Q: The target is a bacterial DUF4315 family protein: MNPRLEKLRQEREKLAEKLASLTARLKALDEQILKLENTDIVGIVRENGLTIEQLAALMAMLEKRPTAALPDEYRKTEEFMDEE

The starting design is a 94-residue minibinder: SRAERDLLSEIIRALTAFIILLFRHPHVFSTEYVLNLVSGAMNILREMLAGELRNQARQVLAILDEYATALRNGELSEEFVDDIARRLRETEAQ

Folding the sequences together gives this model.
């Protein structure tokens, strides 16, 4: 068995183990970061009195398209009686 | 009207949340998409300039123009974003 070849194979194996460990650590950090980001996003939306669904609907309405009038969903028709 | 006041409040709240979210999580939306949303809000607010909410609409328009300019120039900072959010909330409270 060539001692030089065996040494190079051992060095490669140690590097592969370090790479696997670092890769696992990065994945764990990415999962923790995503969880904290999602929590922060939900918190910011709720702090401003919105659900995620409400924010998404408002974003769709606000997308750049010319509009001359308020959306119909914001024009109430319950002003139907003029009482004396 | 009540409906216009509700819409103004909802736009202010959405923009405040959105401005903070974009600063803290800058990979959620592109700058172009954000400028489109701001432009859409400004179009709605311009329609309110003819009515009873004209003073609030004028104030929000000025704030959004400032924000959009800073966003185009890449000049956002935490202090600036906090100031924009504070001013939007103050305008809603009127």
């Amino acid at each position: 068995m060539n001692p030089r070849l065996e040494k190079l194979r051992q060095e490669r194996e140690k590097l592969a183990e370090k790479l696997a460990s670092l890769t696992a650590r990065l994945k764990a950090l990415d999962e923790q970061i995503l969880k904290l980001e999602n929590t922060d996003i939900v918190g910011i939306v709720r702090e401003n009195g919105l659900t995620i669904e409400q924010l998404a609907a408002l974003m769709a309405m606000l997308e750049k398209r010319p509009t001359a009038a308020l959306p119909d969903e914001y024009r109430k028709t319950e002003e139907f009686m003029d009482e004396e | 009207s009540r409906a216009e006041r509700d819409l103004l409040s909802e736009i202010i709240r959405a923009l405040t949340a959105f401005i903070i979210l974009l600063f803290r999580h800058p990979h959620v939306f592109s700058t172009e998409y954000v400028l489109n949303l701001v432009s859409g809000a400004m179009n709605i607010l311009r329609e309110m300039l003819a009515g009873e909410l004209r003073n609030q609409a004028r104030q929000v328009l000025a704030i959004l123009d400032e924000y959009a300019t800073a966003l185009r120039n890449g000049e956002l900072s935490e202090e600036f974003v906090d100031d924009i959010a504070r001013r939007l909330r103050e305008t809603e409270a009127q």

How does it sit?

A: Its first helix lies along the target's Ile41, Ile44, Asn48, Leu50 and Leu58, while its second meets target Met59, Met61, Leu62 and Glu63. All structures and binding outcomes here are computed, not measured.

Q: What does A17R do to binding?

A: It is predicted to impair it severely. Binder Ala17, in helix 1, rests against target Asn48, and with arginine no reliable pose emerges. The long, charged side chain probably lacks room, and the starting design remains the current lead.

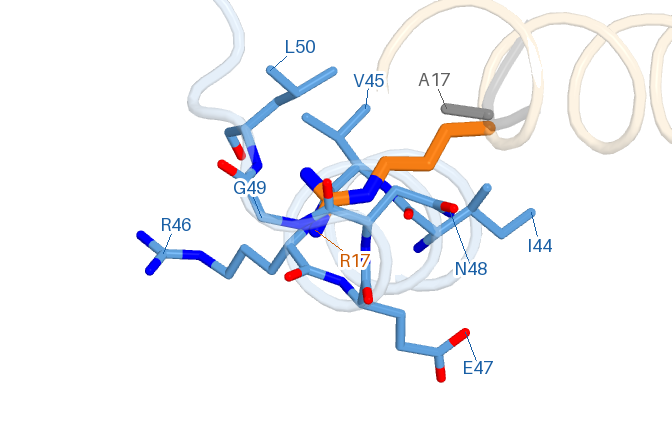
A17R laid onto the earlier pose, with the old side chain gray, the new one orange, and target residues including Ile44, Asn48 and Leu50 blue. Here and below, any dashes link polar atoms that lie close in one sampled model; only those that persist from model to model count as bonds in the text.

Q: Does R89Y match, exceed or fall short of the current lead?

A: It matches it in predicted binding. Binder Arg89, in helix 4, hydrogen-bonds to target Asn48, whereas tyrosine finds no lasting contact. That bond seems dispensable, but the mutation is not kept.

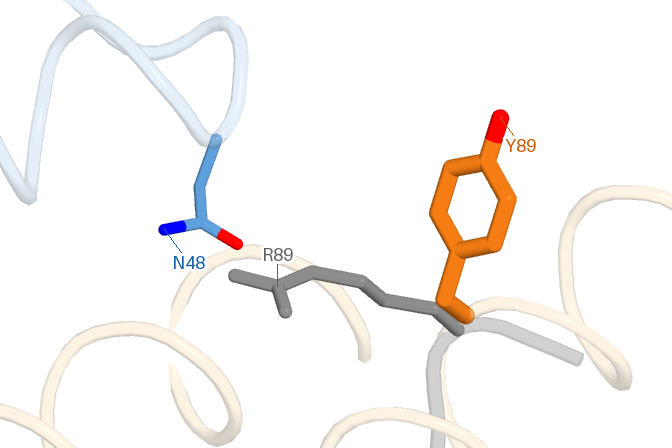
R89Y beside target Asn48.

Q: How does R13L/L15N/F18S affect the favourability of binding?

A: It goes down in the prediction, leaving the pose uncertain. In binder helix 1, Arg13 lies against target Leu50 and Phe18 against target Met59, while Leu15 has no steady partner. Making two hydrophobic positions polar may weaken both interface and fold, though no mutation is isolated.

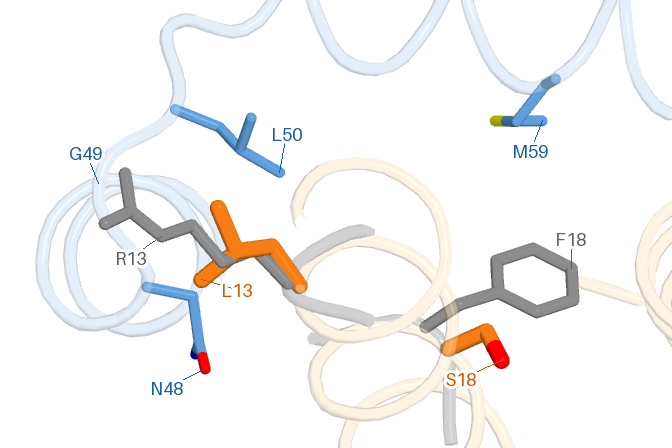
R13L and F18S laid onto the earlier pose, near target Leu50 and Met59.

Q: Does R24I reduce affinity?

A: No, predicted affinity stays about level. Binder Arg24, late in helix 1, forms a salt bridge with target Asp40 and leans on target Ile44. Isoleucine only grazes both, and binder Thr16 leaves target Asn48. These contacts appear expendable, and the current lead stands.

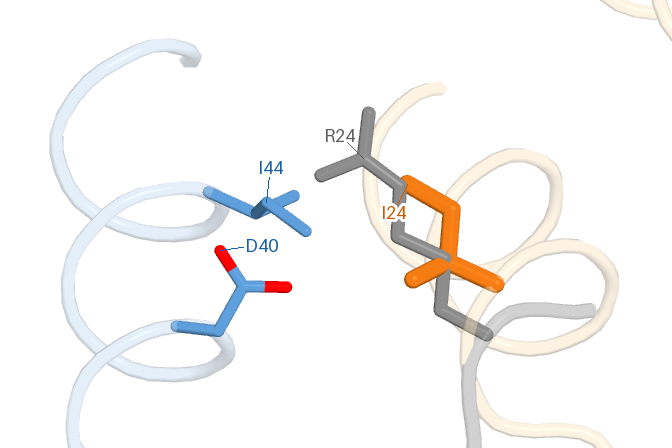
R24I beside target Asp40 and Ile44.

Q: Briefly, A14G/L37I/N43D and binding?

A: Predicted binding improves, and this variant becomes the current lead. In helix 1, binder Ala14 presses on target Leu58, whereas glycine just brushes it and nearby hydrophobic residues. In helix 2, binder Ile37 keeps leucine's contacts with target Met59 and Leu62 and adds Glu63. Binder Asn43 skims target Arg65, while aspartate forms a salt bridge with target Lys64.

The pose shifts: binder Asn36 and Ser39 gain hydrogen bonds to that lysine, the former to its backbone, and binder Tyr33 loses its packing on target Met59 and its bond to Glu63. Engaging the lysine plausibly helps, but the credit belongs to the set.

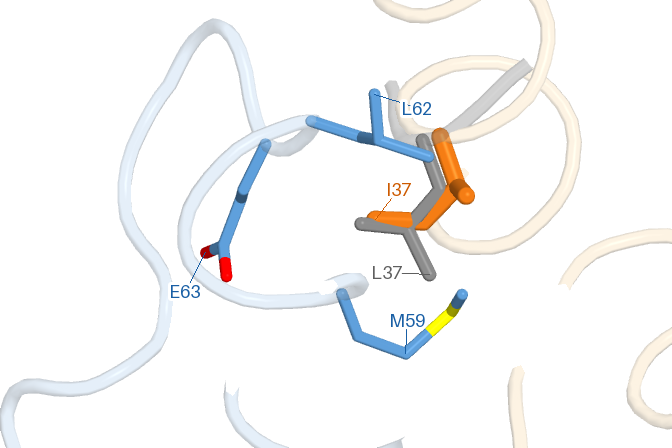
L37I beside target Met59, Leu62 and Glu63.

Q: Does G14I retain, exceed or fall short of the current lead's binding?

A: It falls short in the prediction. Where binder Gly14 hardly touches target Leu50, Leu55, Leu58 and Met59, isoleucine packs against them and Leu62, and binder Tyr33 regains target Met59. The added contacts don't explain the loss; perhaps bulk here keeps the helices from settling together.

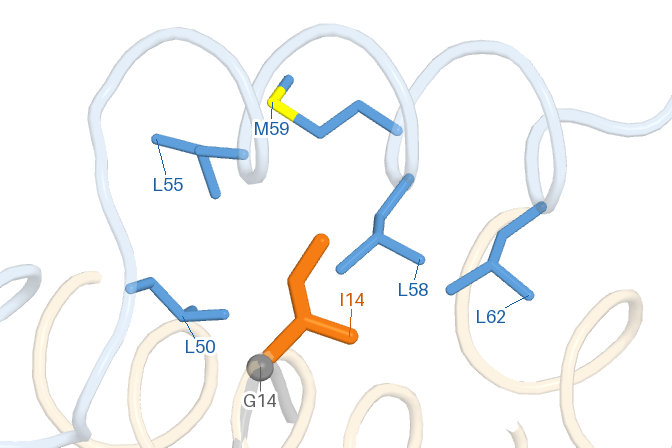
G14I among target Leu50, Leu55, Leu58, Met59 and Leu62, with the old binder laid onto the new pose.

Q: How favourable is binding with L15F/Y33F/S39A?

A: Much less so, as modelled, with no dependable pose. Beforehand, binder Leu15 grazes target Leu62, while in helix 2 binder Tyr33 meets target Glu63 and binder Ser39 bonds to target Lys64. Either the lost hydroxyls or crowding by the larger Phe15 could be responsible.

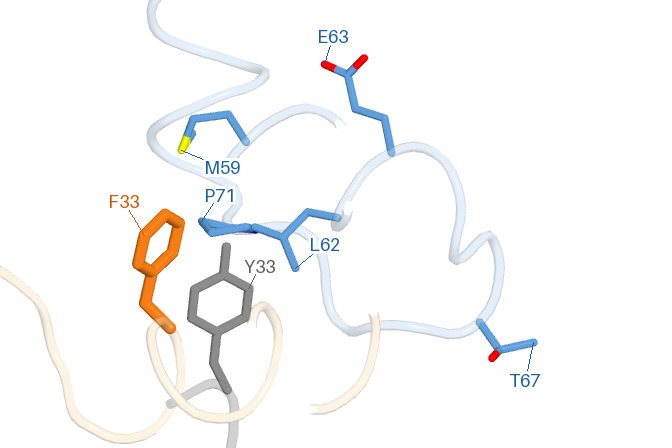
Y33F with target residues including Met59, Leu62 and Glu63.

Q: Does G40Y lower affinity?

A: Yes, predicted affinity drops sharply. Binder Gly40, in helix 2, lightly touches target Leu62 and Lys64, and the tyrosine variant cannot be placed with confidence. An aromatic ring probably overfills the gap.

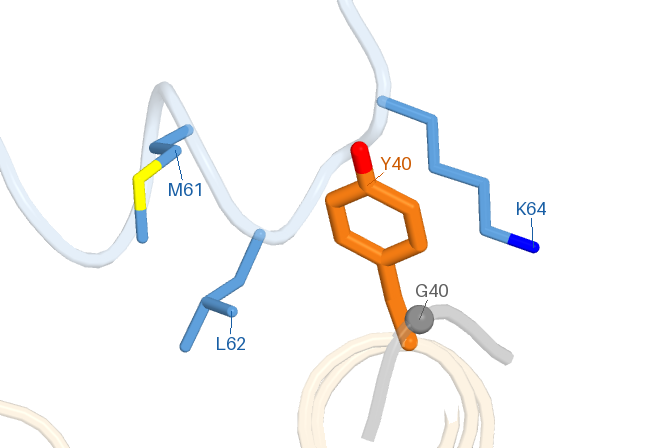
G40Y beside target Met61, Leu62 and Lys64.

Q: What is the effect of H25L/A41F?

A: It badly impairs modelled binding, and the pose becomes unreliable. Binder His25, in a loop, lies against target Glu37 and hydrogen-bonds to Asp40, which leucine's side chain cannot do. Binder Ala41, in helix 2, sits against target Leu62, where phenylalanine may clash. Either mutation could account for the result.

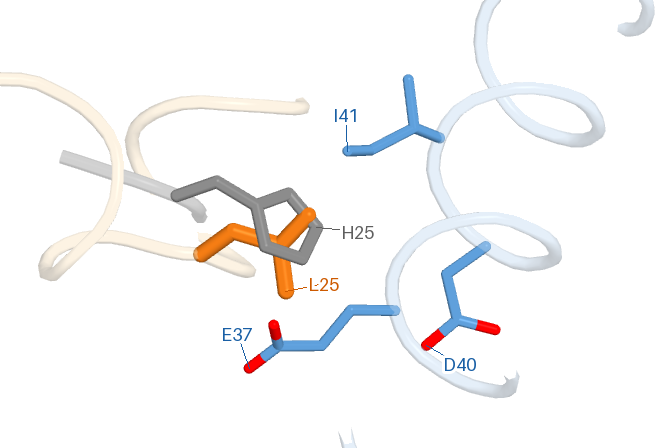
H25L beside target Glu37, Asp40 and Ile41.

Q: Does S39E equal, beat or trail the current lead?

A: It roughly equals it in computed binding and is not kept. Binder Ser39's hydrogen bond to target Lys64 gives way to a glancing contact, despite glutamate's complementary charge. Binder Phe29 and Tyr33 gain packing on target Met59, which may compensate.

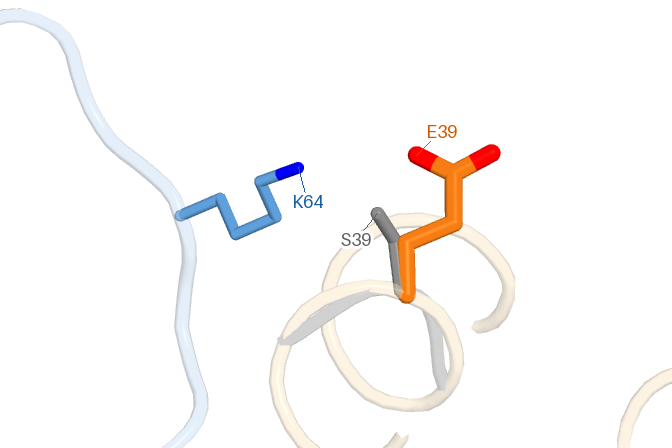
S39E near target Lys64, with the old binder laid onto the new pose.

Q: What happens to the favourability of binding with R13K/F18N/I20Y?

A: It is predicted to fall steeply. In helix 1, binder Arg13, Phe18 and Ile20 cover target Leu50, Met59 and Ile44 respectively, and the variant has no convincing pose. Polar asparagine against methionine is a suspect, since the variant containing F18S also fares poorly, but neither tests that position alone.

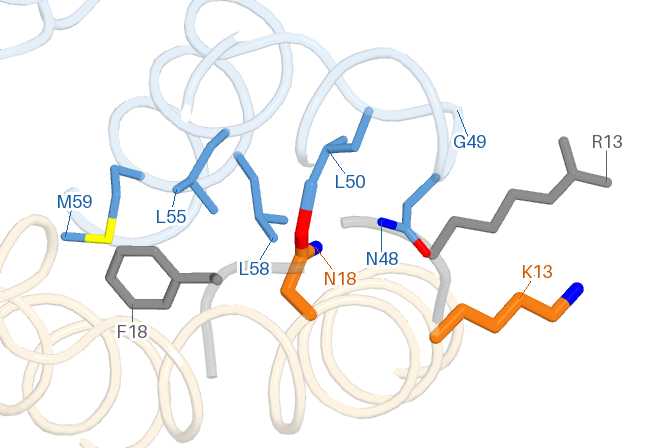
F18N and R13K with target residues including Leu50, Leu55, Leu58 and Met59.

Q: Does L21I reduce affinity?

A: No, it raises predicted affinity and is carried forward. Binder residue 21, in helix 1, nestles against target Ile41 and Ile44 both before and after, so the contacts don't explain the gain. Isoleucine's branching nearer the backbone may fit this hydrophobic patch better.

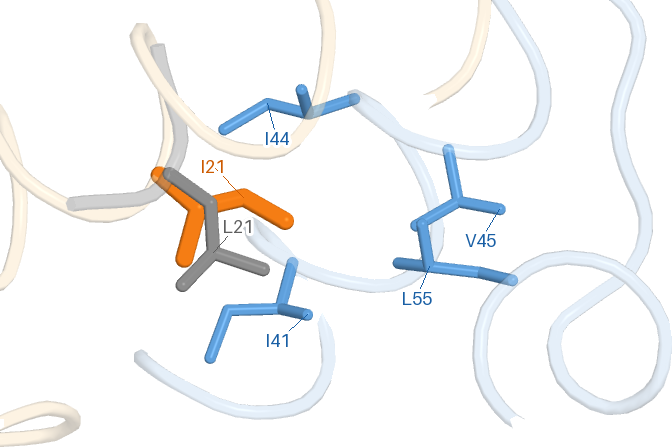
L21I beside target Ile41, Ile44, Val45 and Leu55.

Q: And G40A's effect on binding?

A: Essentially none is predicted, so glycine stays. Alanine turns a light touch on target Leu62 into packing and reaches target Arg65. As the pose shifts, binder Ile44 meets that arginine, binder Glu47 forms a salt bridge with it, and binder Tyr33 bonds to target Glu63. Meanwhile binder Glu10 leaves target Leu58, and binder Asn36 leaves target Lys64. Gains and losses seem to cancel.

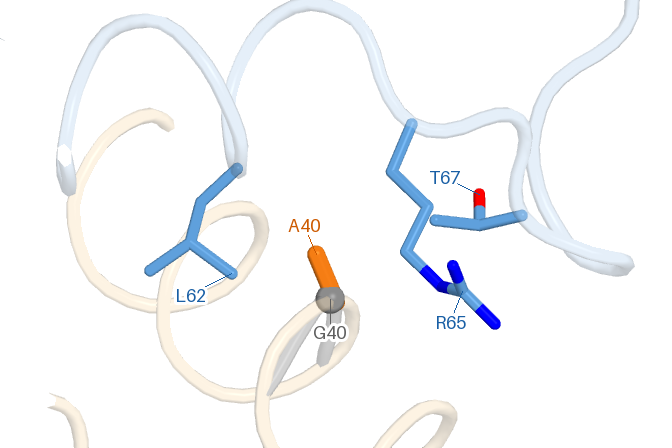
G40A near target Leu62, Arg65 and Thr67, with the old binder laid onto the new pose.

Q: Does I20N/N36E hold, surpass or fall below the current lead's binding?

A: It is predicted to fall below. At binder position 20, asparagine scarcely reaches target Ile44, which isoleucine covers. In helix 2, Glu36 loses asparagine's bond to the backbone of target Lys64 and only skims target Leu62. Binder Ser39 and Asp43 also release the lysine. Losing that polar network may be the cost, though the thinner hydrophobic packing could contribute.

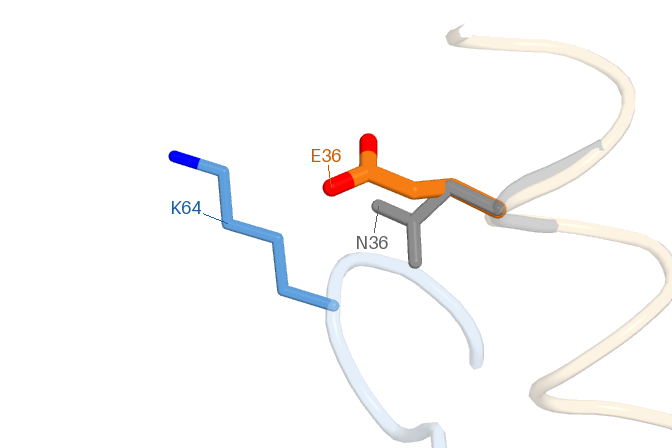
N36E near target Lys64, with the old binder laid onto the new pose.

Q: How does I20T change the favourability of binding?

A: As computed, it is about unchanged, and the current lead stays. Threonine, branched like binder Ile20, still rests on target Ile44. This tolerance of polarity hints that N36E is the costlier mutation in the previous variant.

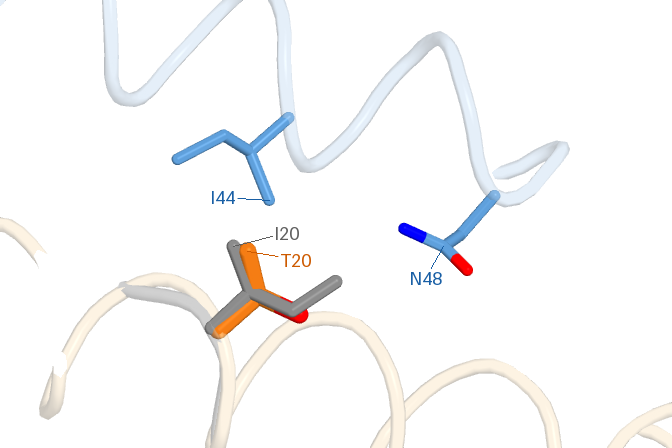
I20T beside target Ile44 and Asn48.

Q: Does F18I/L22K weaken affinity?

A: No, predicted affinity rises, and both helix 1 mutations join the current lead. Binder Phe18 contacts target Met59, while isoleucine also reaches target Leu55, and binder Val28 gains target Ile41. Neither leucine nor lysine at binder position 22 steadily touches the target. A better hydrophobic fit at 18 is plausible, but Lys22 could help indirectly.

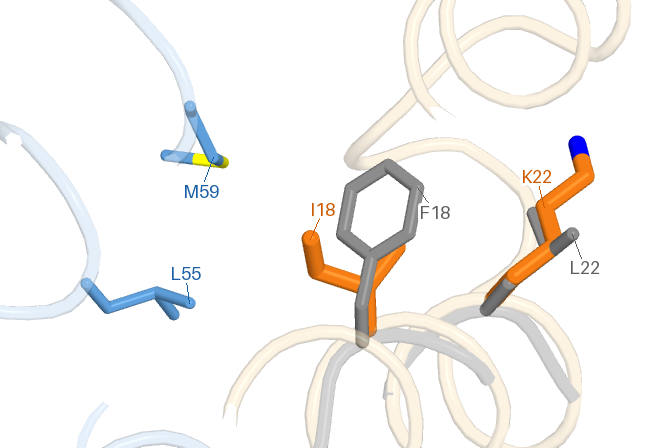
F18I and L22K with target Leu55 and Met59.

Q: Does E10S/I20S/F29I match, exceed or trail the current lead?

A: It matches it in predicted binding and is not adopted. Binder Glu10 and Ile20 lie against target Leu58 and Ile44 respectively, which the shorter serines merely brush. In the binder's loop, Ile29 loses phenylalanine's contact with target Met59, but binder Tyr33 picks that residue up, possibly offsetting the loss.

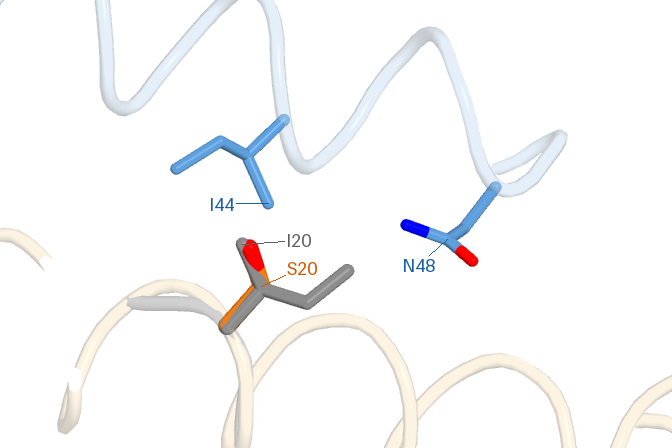
I20S beside target Ile44 and Asn48.

Q: Which design ranks best overall?

A: The one carrying A14G/F18I/L21I/L22K/L37I/N43D, which has a confidently modelled interface and is predicted to bind far better than the start: SRAERDLLSEIIRGLTAIIIIKFRHPHVFSTEYVLNIVSGAMDILREMLAGELRNQARQVLAILDEYATALRNGELSEEFVDDIARRLRETEAQ

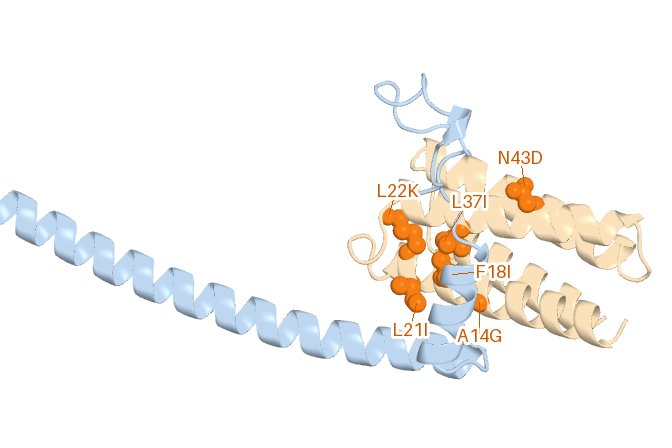
The whole final complex, with the target pale blue, the binder pale orange and side chains that differ from the start as orange spheres.

Q: What does this target want from a binder?

A: The predictions favor close hydrophobic packing: binder Ile21 on target Ile41 and Ile44, binder Ile18 on target Leu55 and Met59, and binder Ile37 on target Met59 and Leu62. Of these, only Ile21 is supported by a single mutation. They also favor small side chains at binder positions 14, 17, 40 and probably 41.

Around that core, they favor binder Asn36 and Asp43 holding target Lys64, and possibly binder His25 bonding to target Asp40. Binder positions 10, 20, 24, 29, 39 and 89 each tolerate at least one replacement. The predictions argue against bulk at the small positions and, less certainly, against a polar residue at 18 or mutations that dismantle the network around target Lys64.